# Reading the interface between a minibinder and an ArsR-type protein

Our target is an ArsR-type helix-turn-helix protein from Actinomycetota, or possibly one domain of it.

Target sequence: MHALDILGDPVRRRLVEVLAQGPQPAGALVDLVGGEFAISQPAISRHLRLLRENGFADADIDGTRRIYHLRADGLDAAAAYLERLRSPMSQRLDALHTEIARGRSSRRREAAVAEPDHEAAASGIPITPAQEAS

The site spans helical residues from A26 to D31 and from Q41 to E53, strand residues R65, R66 and Y68, and loop residues P25 and T64.

We start from this 90-residue minibinder: GMTKKQAKFILDFNLDVGDYFTNKIESLLKEIKESTDKEVVKKNKKEVKKLKKAIKENFKFEAKLVKENGLEFTEEDKKYMKKAKKVLKQ

Folding the sequences together gives this model.
């Protein structure tokens, strides 16, 4: 899932903001975020699961229970994506990455796209050889 | 459907919330006993009632999650649940 899709949900953004202030026990997250959005504890746990799976949060055992903390990986991915869109250098690098990926895929797609073959066999082009075989 | 690992994470989070609320009830009950401020006592009694309801709902959700996903409660989970049940009777 794209990092911006994860951050697109206001509950998940708020959870990330809270964890950015420091590690939190599970109940504190429910008290703060559950109260703010009037959502259930199971719903918060599912949001937090998505955050963990996508590199925004994790849990460590602290004594008998877990403490929840921010992970930078998801935020770094989102920031890098936005920087690529904002910066002319990032736009040039994105264009280069697309050409590299297109080159690898083009070999496969050229085989599938023998469309020059069926476009060349399709008559639209120089089926009028009289005009120029030159 | 959830994988077993996904369900385990959700179970652990909800058990951790229950443990947190159980400790909070103990603290609020202590404040009720020690406070001379009638508004603090009234507010704390209301909060205890809310937290007890949340713990009862957690037990139902956790039991269902365990059964549906083939999970098991750990010994630490059982220790928490025994403590929470005692607190619910107060």
């Amino acid at each position: 899932m794209h990092a911006l899709d994860i951050l697109g949900d206001p509950v998940r953004r708020r959870l990330v903001e809270v964890l950015a202030q420091g590690p939190q026990p599970a109940g504190a997250l429910v008290d703060l975020v559950g109260g703010e959005f009037a959502i259930s504890q199971p719903a918060i746990s599912r949001h937090l699961r998505l955050l963990r799976e996508n590199g925004f949060a994790d849990a460590d055992i602290d004594g008998t229970r877990r403490i929840y903390h921010l992970r930078a990986d998801g935020l770094d991915a989102a920031a890098a994506y936005l920087e690529r869109l904002r910066s002319p250098m990032s736009q040039r690098l994105d264009a280069l990455h697309t050409e590299i990926a297109r080159g690898r895929s083009s070999r496969r797609r050229e085989a599938a796209v023998a469309e020059p073959d069926h476009e060349a066999a399709a008559s639209g082009i120089p089926i009028t050889p009289a005009q120029e075989a030159s | 459907g959830m994988t077993k690992k996904q369900a385990k994470f959700i179970l652990d989070f909800n058990l951790d919330v229950g443990d947190y609320f159980t400790n909070k009830i103990e603290s609020l009950l202590k404040e009720i006993k020690e406070s001379t401020d009638k508004e603090v006592v009234k507010k704390n009694k209301k909060e205890v009632k809310k937290l007890k309801k949340a713990i009862k709902e957690n037990f139902k959700f956790e039991a269902k999650l365990v059964k549906e996903n083939g999970l098991e409660f750990t010994e630490e989970d059982k220790k928490y649940m025994k403590k929470a049940k005692k607190v619910l009777k107060q």

Its first helix makes most of the contacts. Nobody has measured binding here; every structure and outcome is a model's prediction. Each variant is built on, and compared with, the best design so far, which we call the incumbent.

## F to Y at position 9, K to Q at position 64

Given these substitutions, the model expects improved binding, and we carry both forward. The binder's F9 lies against target L48, R49, R52 and Y68. Y9 keeps the arginines but trades L48 and Y68 for E53, a polar neighbourhood that may suit its hydroxyl. Position 64, in the second helix, makes no lasting target contact either way, but we cannot apportion the credit.

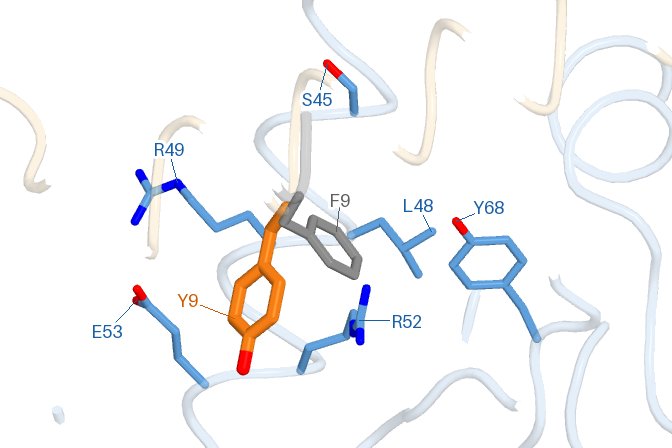
F to Y at position 9 near target R49, R52 and E53, with the old side chain gray, the new orange and target residues blue. Only one of the repeated predictions is pictured each time, with dashes for its possible hydrogen bonds; the text counts only contacts that most of the models share.

## F to Q at position 13, V to A at position 17

Predicted affinity falls far below the incumbent's. In the incumbent, F13 rests on target A26, V30, I44, S45, L48 and Y68, and V17 on A26, G27, V30 and Q41. The model cannot place the variant reliably, plausibly because a polar amide and a small methyl cover this largely hydrophobic patch poorly.

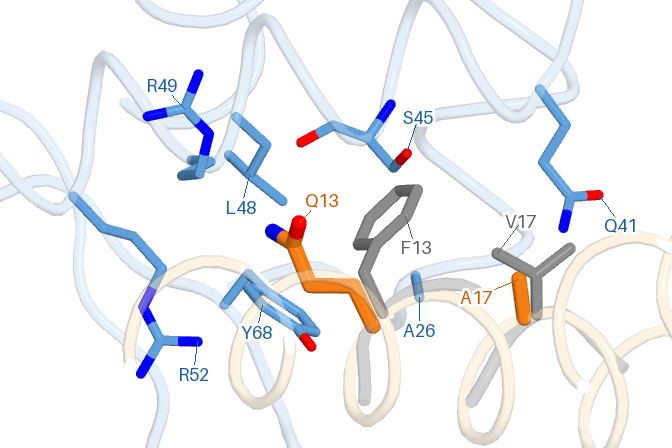
F to Q at position 13 and V to A at position 17, overlaid on the earlier pose near target A26, Q41 and L48.

## D to W at position 16, Y to D at position 20

For binding, this pair is predicted to be very harmful. The incumbent's D16 forms salt bridges with target R65 and R66 and a hydrogen bond with Y68, while Y20 covers P25 and G27. No dependable pose emerges. Losing either the charge pairing or the ring's cover could be responsible.

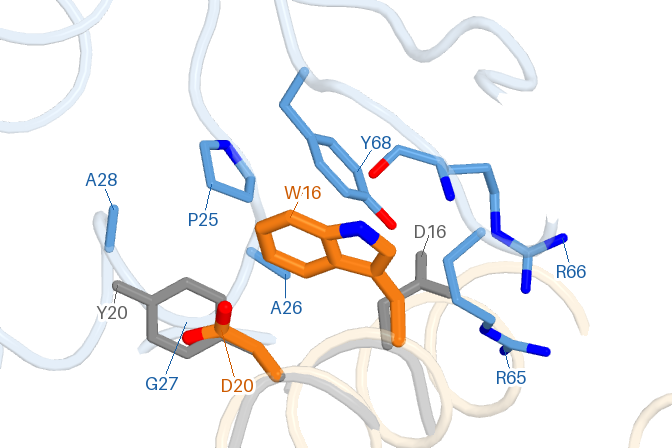
D to W at position 16 and Y to D at position 20, overlaid on the earlier pose near target P25, R65 and R66.

## F to Y at position 13, V to S at position 17

With these substitutions, the model expects greatly diminished binding and finds no convincing arrangement. Both bring hydroxyls to the patch around target A26 and V30. Burying a hydroxyl without a partner is costly, which may explain the result.

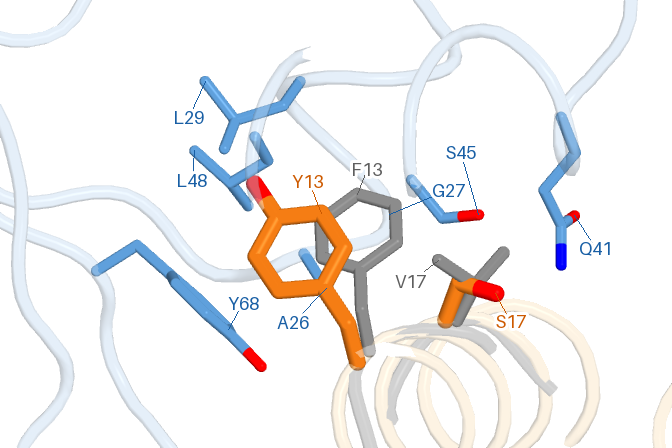
F to Y at position 13 and V to S at position 17, overlaid on the earlier pose near target A26, G27 and L48.

## Q to E at position 6, D to V at position 16

Computed affinity declines steeply from the incumbent, and the pose is uncertain. The binder's Q6 touches target R49 and hydrogen bonds to E53, which a glutamate might repel. Valine at 16, meanwhile, cannot pair with the target's arginines.

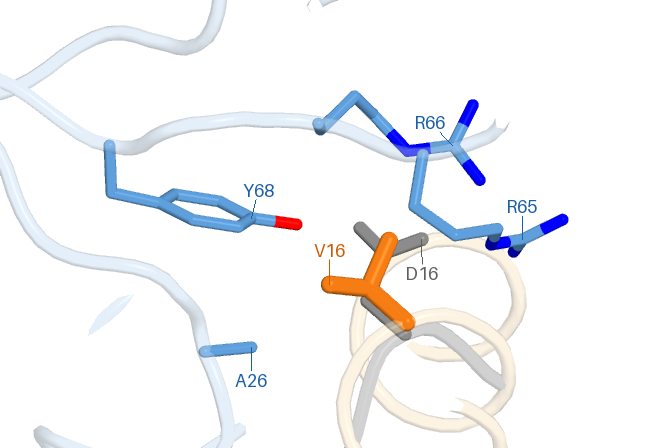
D to V at position 16, overlaid on the earlier pose near target R65, R66 and Y68.

## F to D at position 61, D to E at position 77

The model finds these substitutions very harmful to binding. The binder's F61, in the second helix, sits on target P42, which aspartate only grazes. In the third helix, E77 loses D77's salt bridge to target R65. Binder Q6 also releases R49 and E53, and binder E47 nears the like-charged target D31, suggesting a wider disturbance.

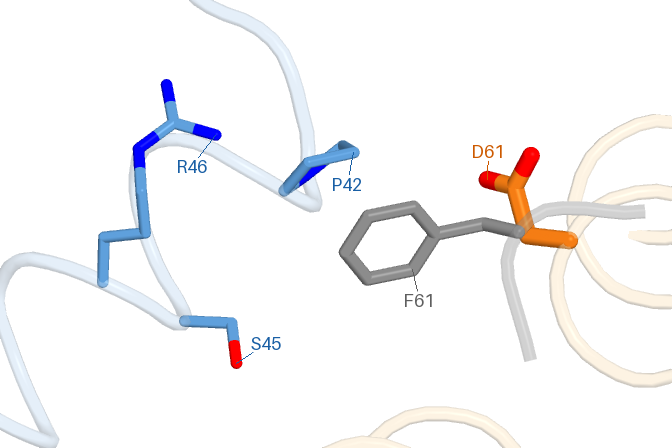
F to D at position 61, near target P42, S45 and R46.

## D to E at position 77

Given this substitution alone, expected binding is diminished. The salt bridge to target R65 again disappears, although binder F13 picks up target L29. Charge is unchanged, so side-chain length probably matters. The milder decline suggests that aspartate at 61 adds to the previous variant's loss.

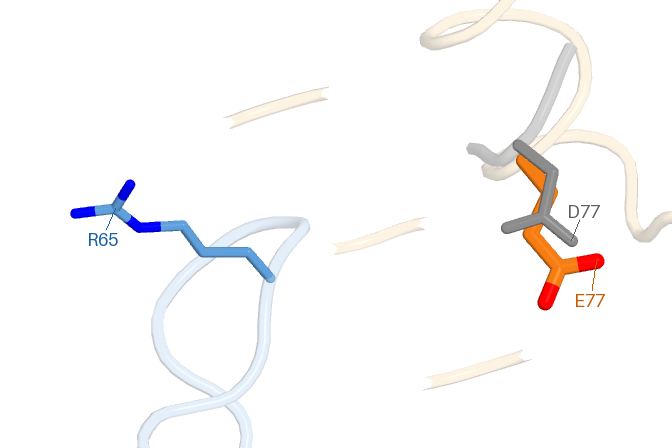
D to E at position 77, near target R65.

## Y to N at position 9, D to Y at position 77

Predicted affinity drops far below the incumbent's. The binder's N9 gives up tyrosine's contacts with target R49, R52 and E53, perhaps for lack of reach, and Y77 loses the bridge to R65. Binder Q6 also lets go. New salt bridges, from binder D19 to target R65 and binder K50 to target D31, apparently cannot compensate.

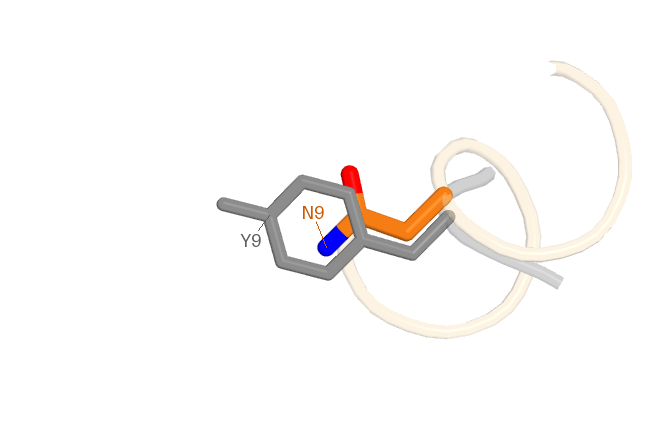
Y to N at position 9, with the old binder overlaid on the new pose and no target residue close enough to draw.

## Q to S at position 6, F to Y at position 61

For binding, this pair is predicted to be beneficial, and it gives us a new incumbent. The binder's S6 preserves the contact with target R49 and the hydrogen bond to E53, while Y61 stays on P42. Binder F13 gains target L29. A shorter, less flexible hydrogen bond donor may help, but neither substitution is tested alone.

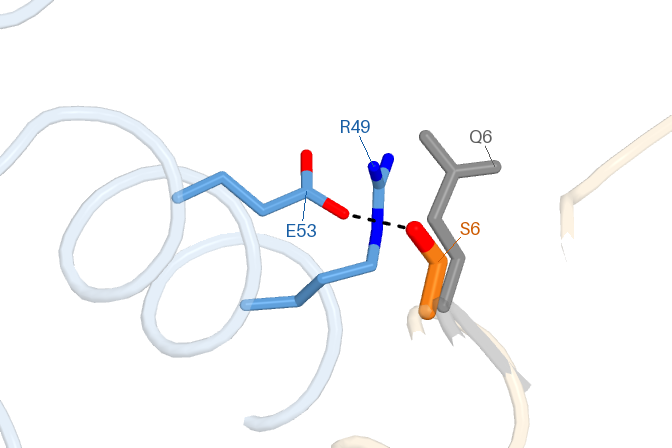
Q to S at position 6, near target R49 and E53.

## L to I at position 65

Given this substitution, the model expects essentially unaltered binding, so we keep leucine. Neither side chain at this second-helix position has a lasting target contact. A salt bridge appears between binder D19 and target R65, without evident benefit.

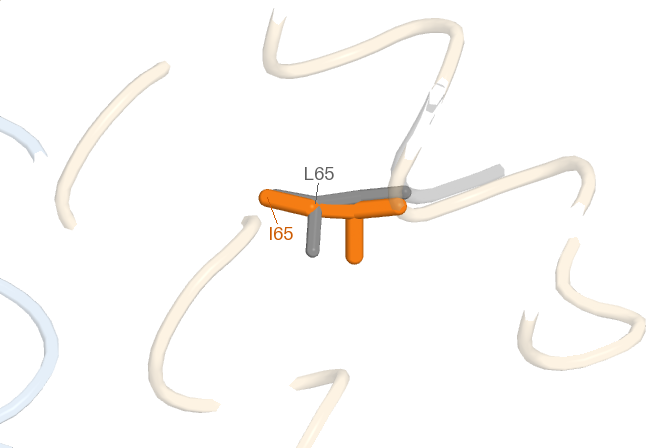
L to I at position 65, with no target residue close enough to draw.

## F to K at position 21

Predicted affinity improves on the incumbent, and lysine is carried forward. The binder's F21 only brushes target V30, D31 and Q41; K21 just grazes Q41. Binder K24 even loses its salt bridge to D31, so the contacts do not explain the gain. Removing an underused hydrophobic ring is one possibility.

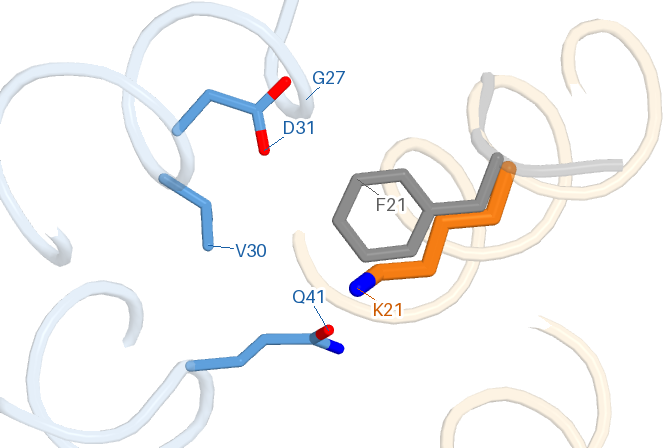
F to K at position 21, near target V30, D31 and Q41.

## I to P at position 10, D to E at position 16

The model finds this pair very harmful to binding and offers no reliable pose. The incumbent's I10 lies against target S45, R46 and R49, and proline may disrupt the helix that presents it. E16 keeps its charge but could be too long for target R66 and Y68; we cannot separate these effects.

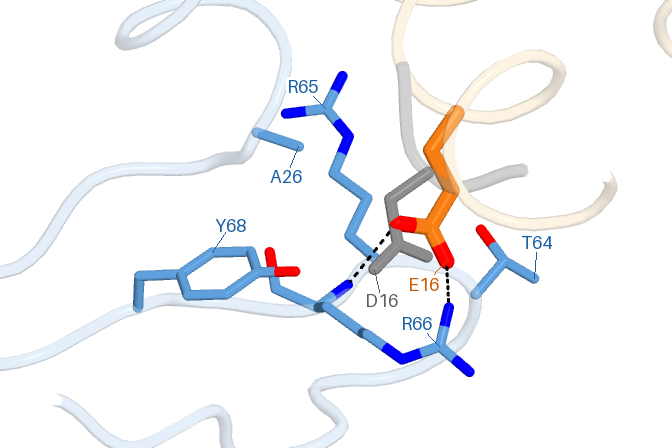
D to E at position 16, near target R65, R66 and Y68.

## D to T at position 12, Y to D at position 61

With these substitutions, expected binding is greatly diminished. The binder's T12 still touches target R66 but cannot form D12's salt bridge, and D61 leaves P42. Binder S6 and Y9 exchange their E53 contacts for hydrogen bonds to R49 and the S45 backbone, respectively. Losing charge pairing and ring packing together may shift the binder.

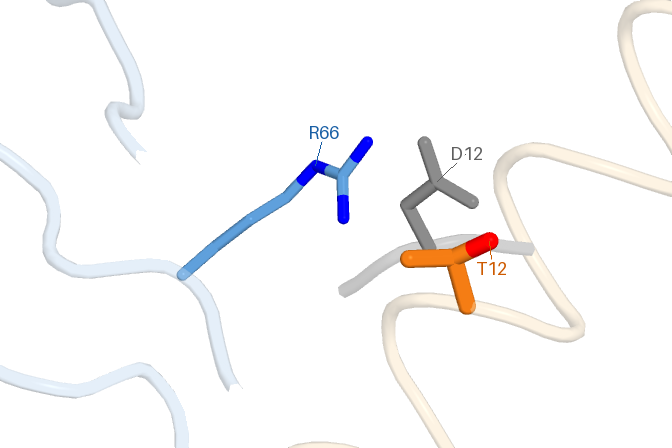
D to T at position 12, near target R66.

## F to Y at position 13, Y to I at position 20

Computed affinity declines sharply from the incumbent, with no trustworthy pose. Tyrosine again brings a hydroxyl toward the hydrophobic surface that includes target I44 and L48, while isoleucine removes the flat ring over P25 and G27. Either could fit poorly.

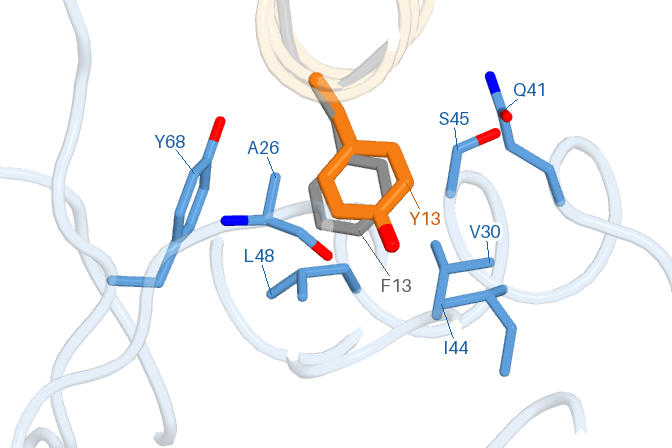
F to Y at position 13, overlaid on the earlier pose near target V30, I44 and L48.

## I to M at position 10, D to E at position 12

For binding, this pair is predicted to be harmful. The binder's M10 retains target S45, R46 and R49. E12 moves its salt bridge from R66 to R52, keeping packing and a backbone hydrogen bond with R66. But binder F13, V17 and Y61 lose target L29, G27 and P42, respectively, so the longer side chains may loosen the surrounding fit.

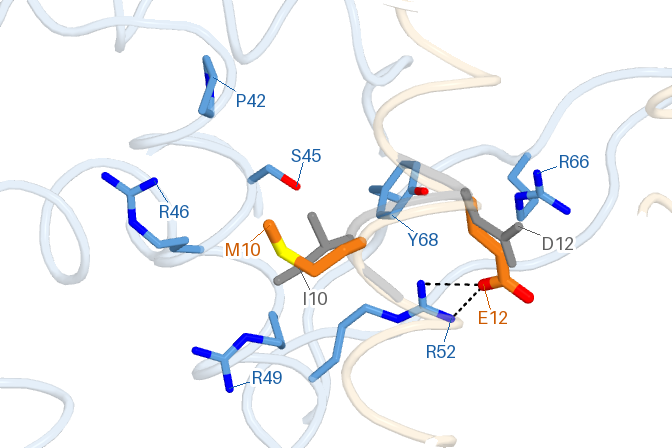
I to M at position 10 and D to E at position 12, near target R49, R52 and R66.

## V to M at position 17, Y to E at position 20

Given these substitutions, the model expects much weaker binding and cannot settle on a pose. Methionine may crowd the space that valine fills beside target A26 and V30, and glutamate offers charge where P25 and G27 seem to suit a ring.

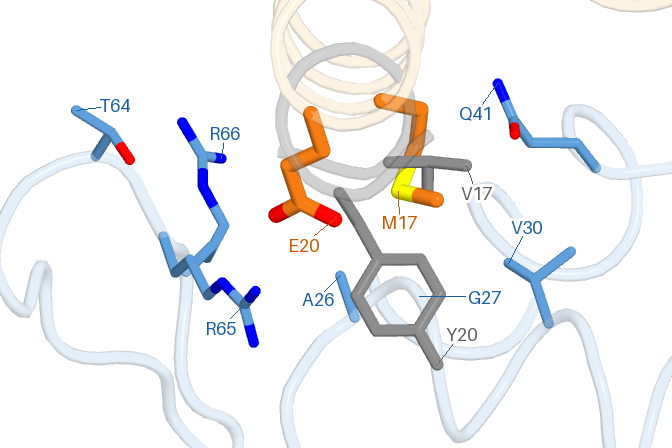
V to M at position 17 and Y to E at position 20, near target A26, G27 and V30.

## N to L at position 14

Predicted affinity falls far below the incumbent's. The binder's N14 hydrogen bonds to target Q41 and S45; leucine, though similar in size, merely rests against Q41. Binder S6 and Y9 also lose E53. Since this substitution stands alone, we can infer that the amide's hydrogen bonds help position the helix.

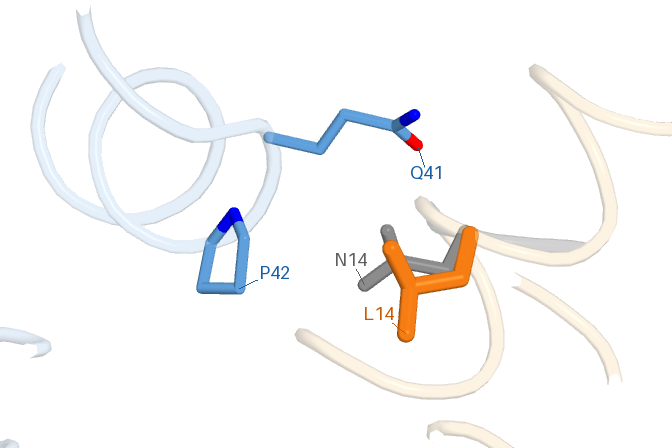
N to L at position 14, with the old binder overlaid on the new pose near target Q41 and P42.

## The substitutions we carry forward

The best design has S6, Y9, K21, Y61 and Q64. It is predicted to bind far better than the start, and the model is confident in its interface.

Final sequence: GMTKKSAKYILDFNLDVGDYKTNKIESLLKEIKESTDKEVVKKNKKEVKKLKKAIKENFKYEAQLVKENGLEFTEEDKKYMKKAKKVLKQ

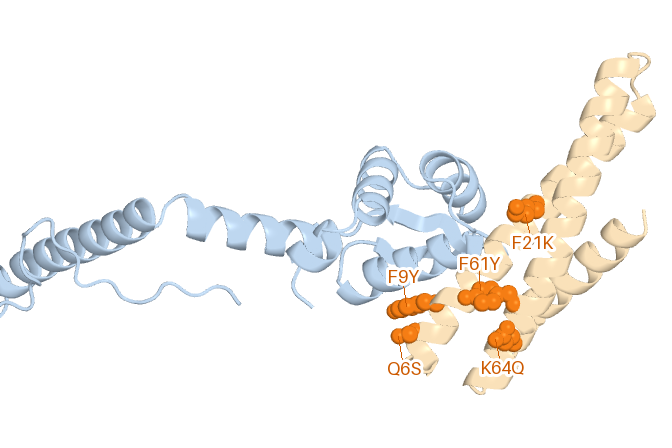
The final complex, with the target pale blue, the binder pale orange and side chains that differ from the start as orange spheres.

So what does this target want? The predictions favor a helix with F13 and compact, hydrophobic V17 on the patch around target A26 and V30. Beside them, binder N14 supplies hydrogen bonds to target Q41 and S45, and aspartates at 12 and 16 pair with target R66. Binder S6, Y9 and I10 line the target helix bearing R49, with a small polar group, a ring and a branched hydrophobe. Rings at 20 and 61 cover target P25 and P42. Aspartate is preferred to glutamate at 77, although it makes no steady contact in the final model, and lysine to phenylalanine at 21.

The predictions argue against leucine at 14 and, less certainly because those substitutions come in pairs, against polar groups at 13 and 17, proline at 10, replacing the aspartates at 12 and 16, and removing the rings at 9, 20 and 61.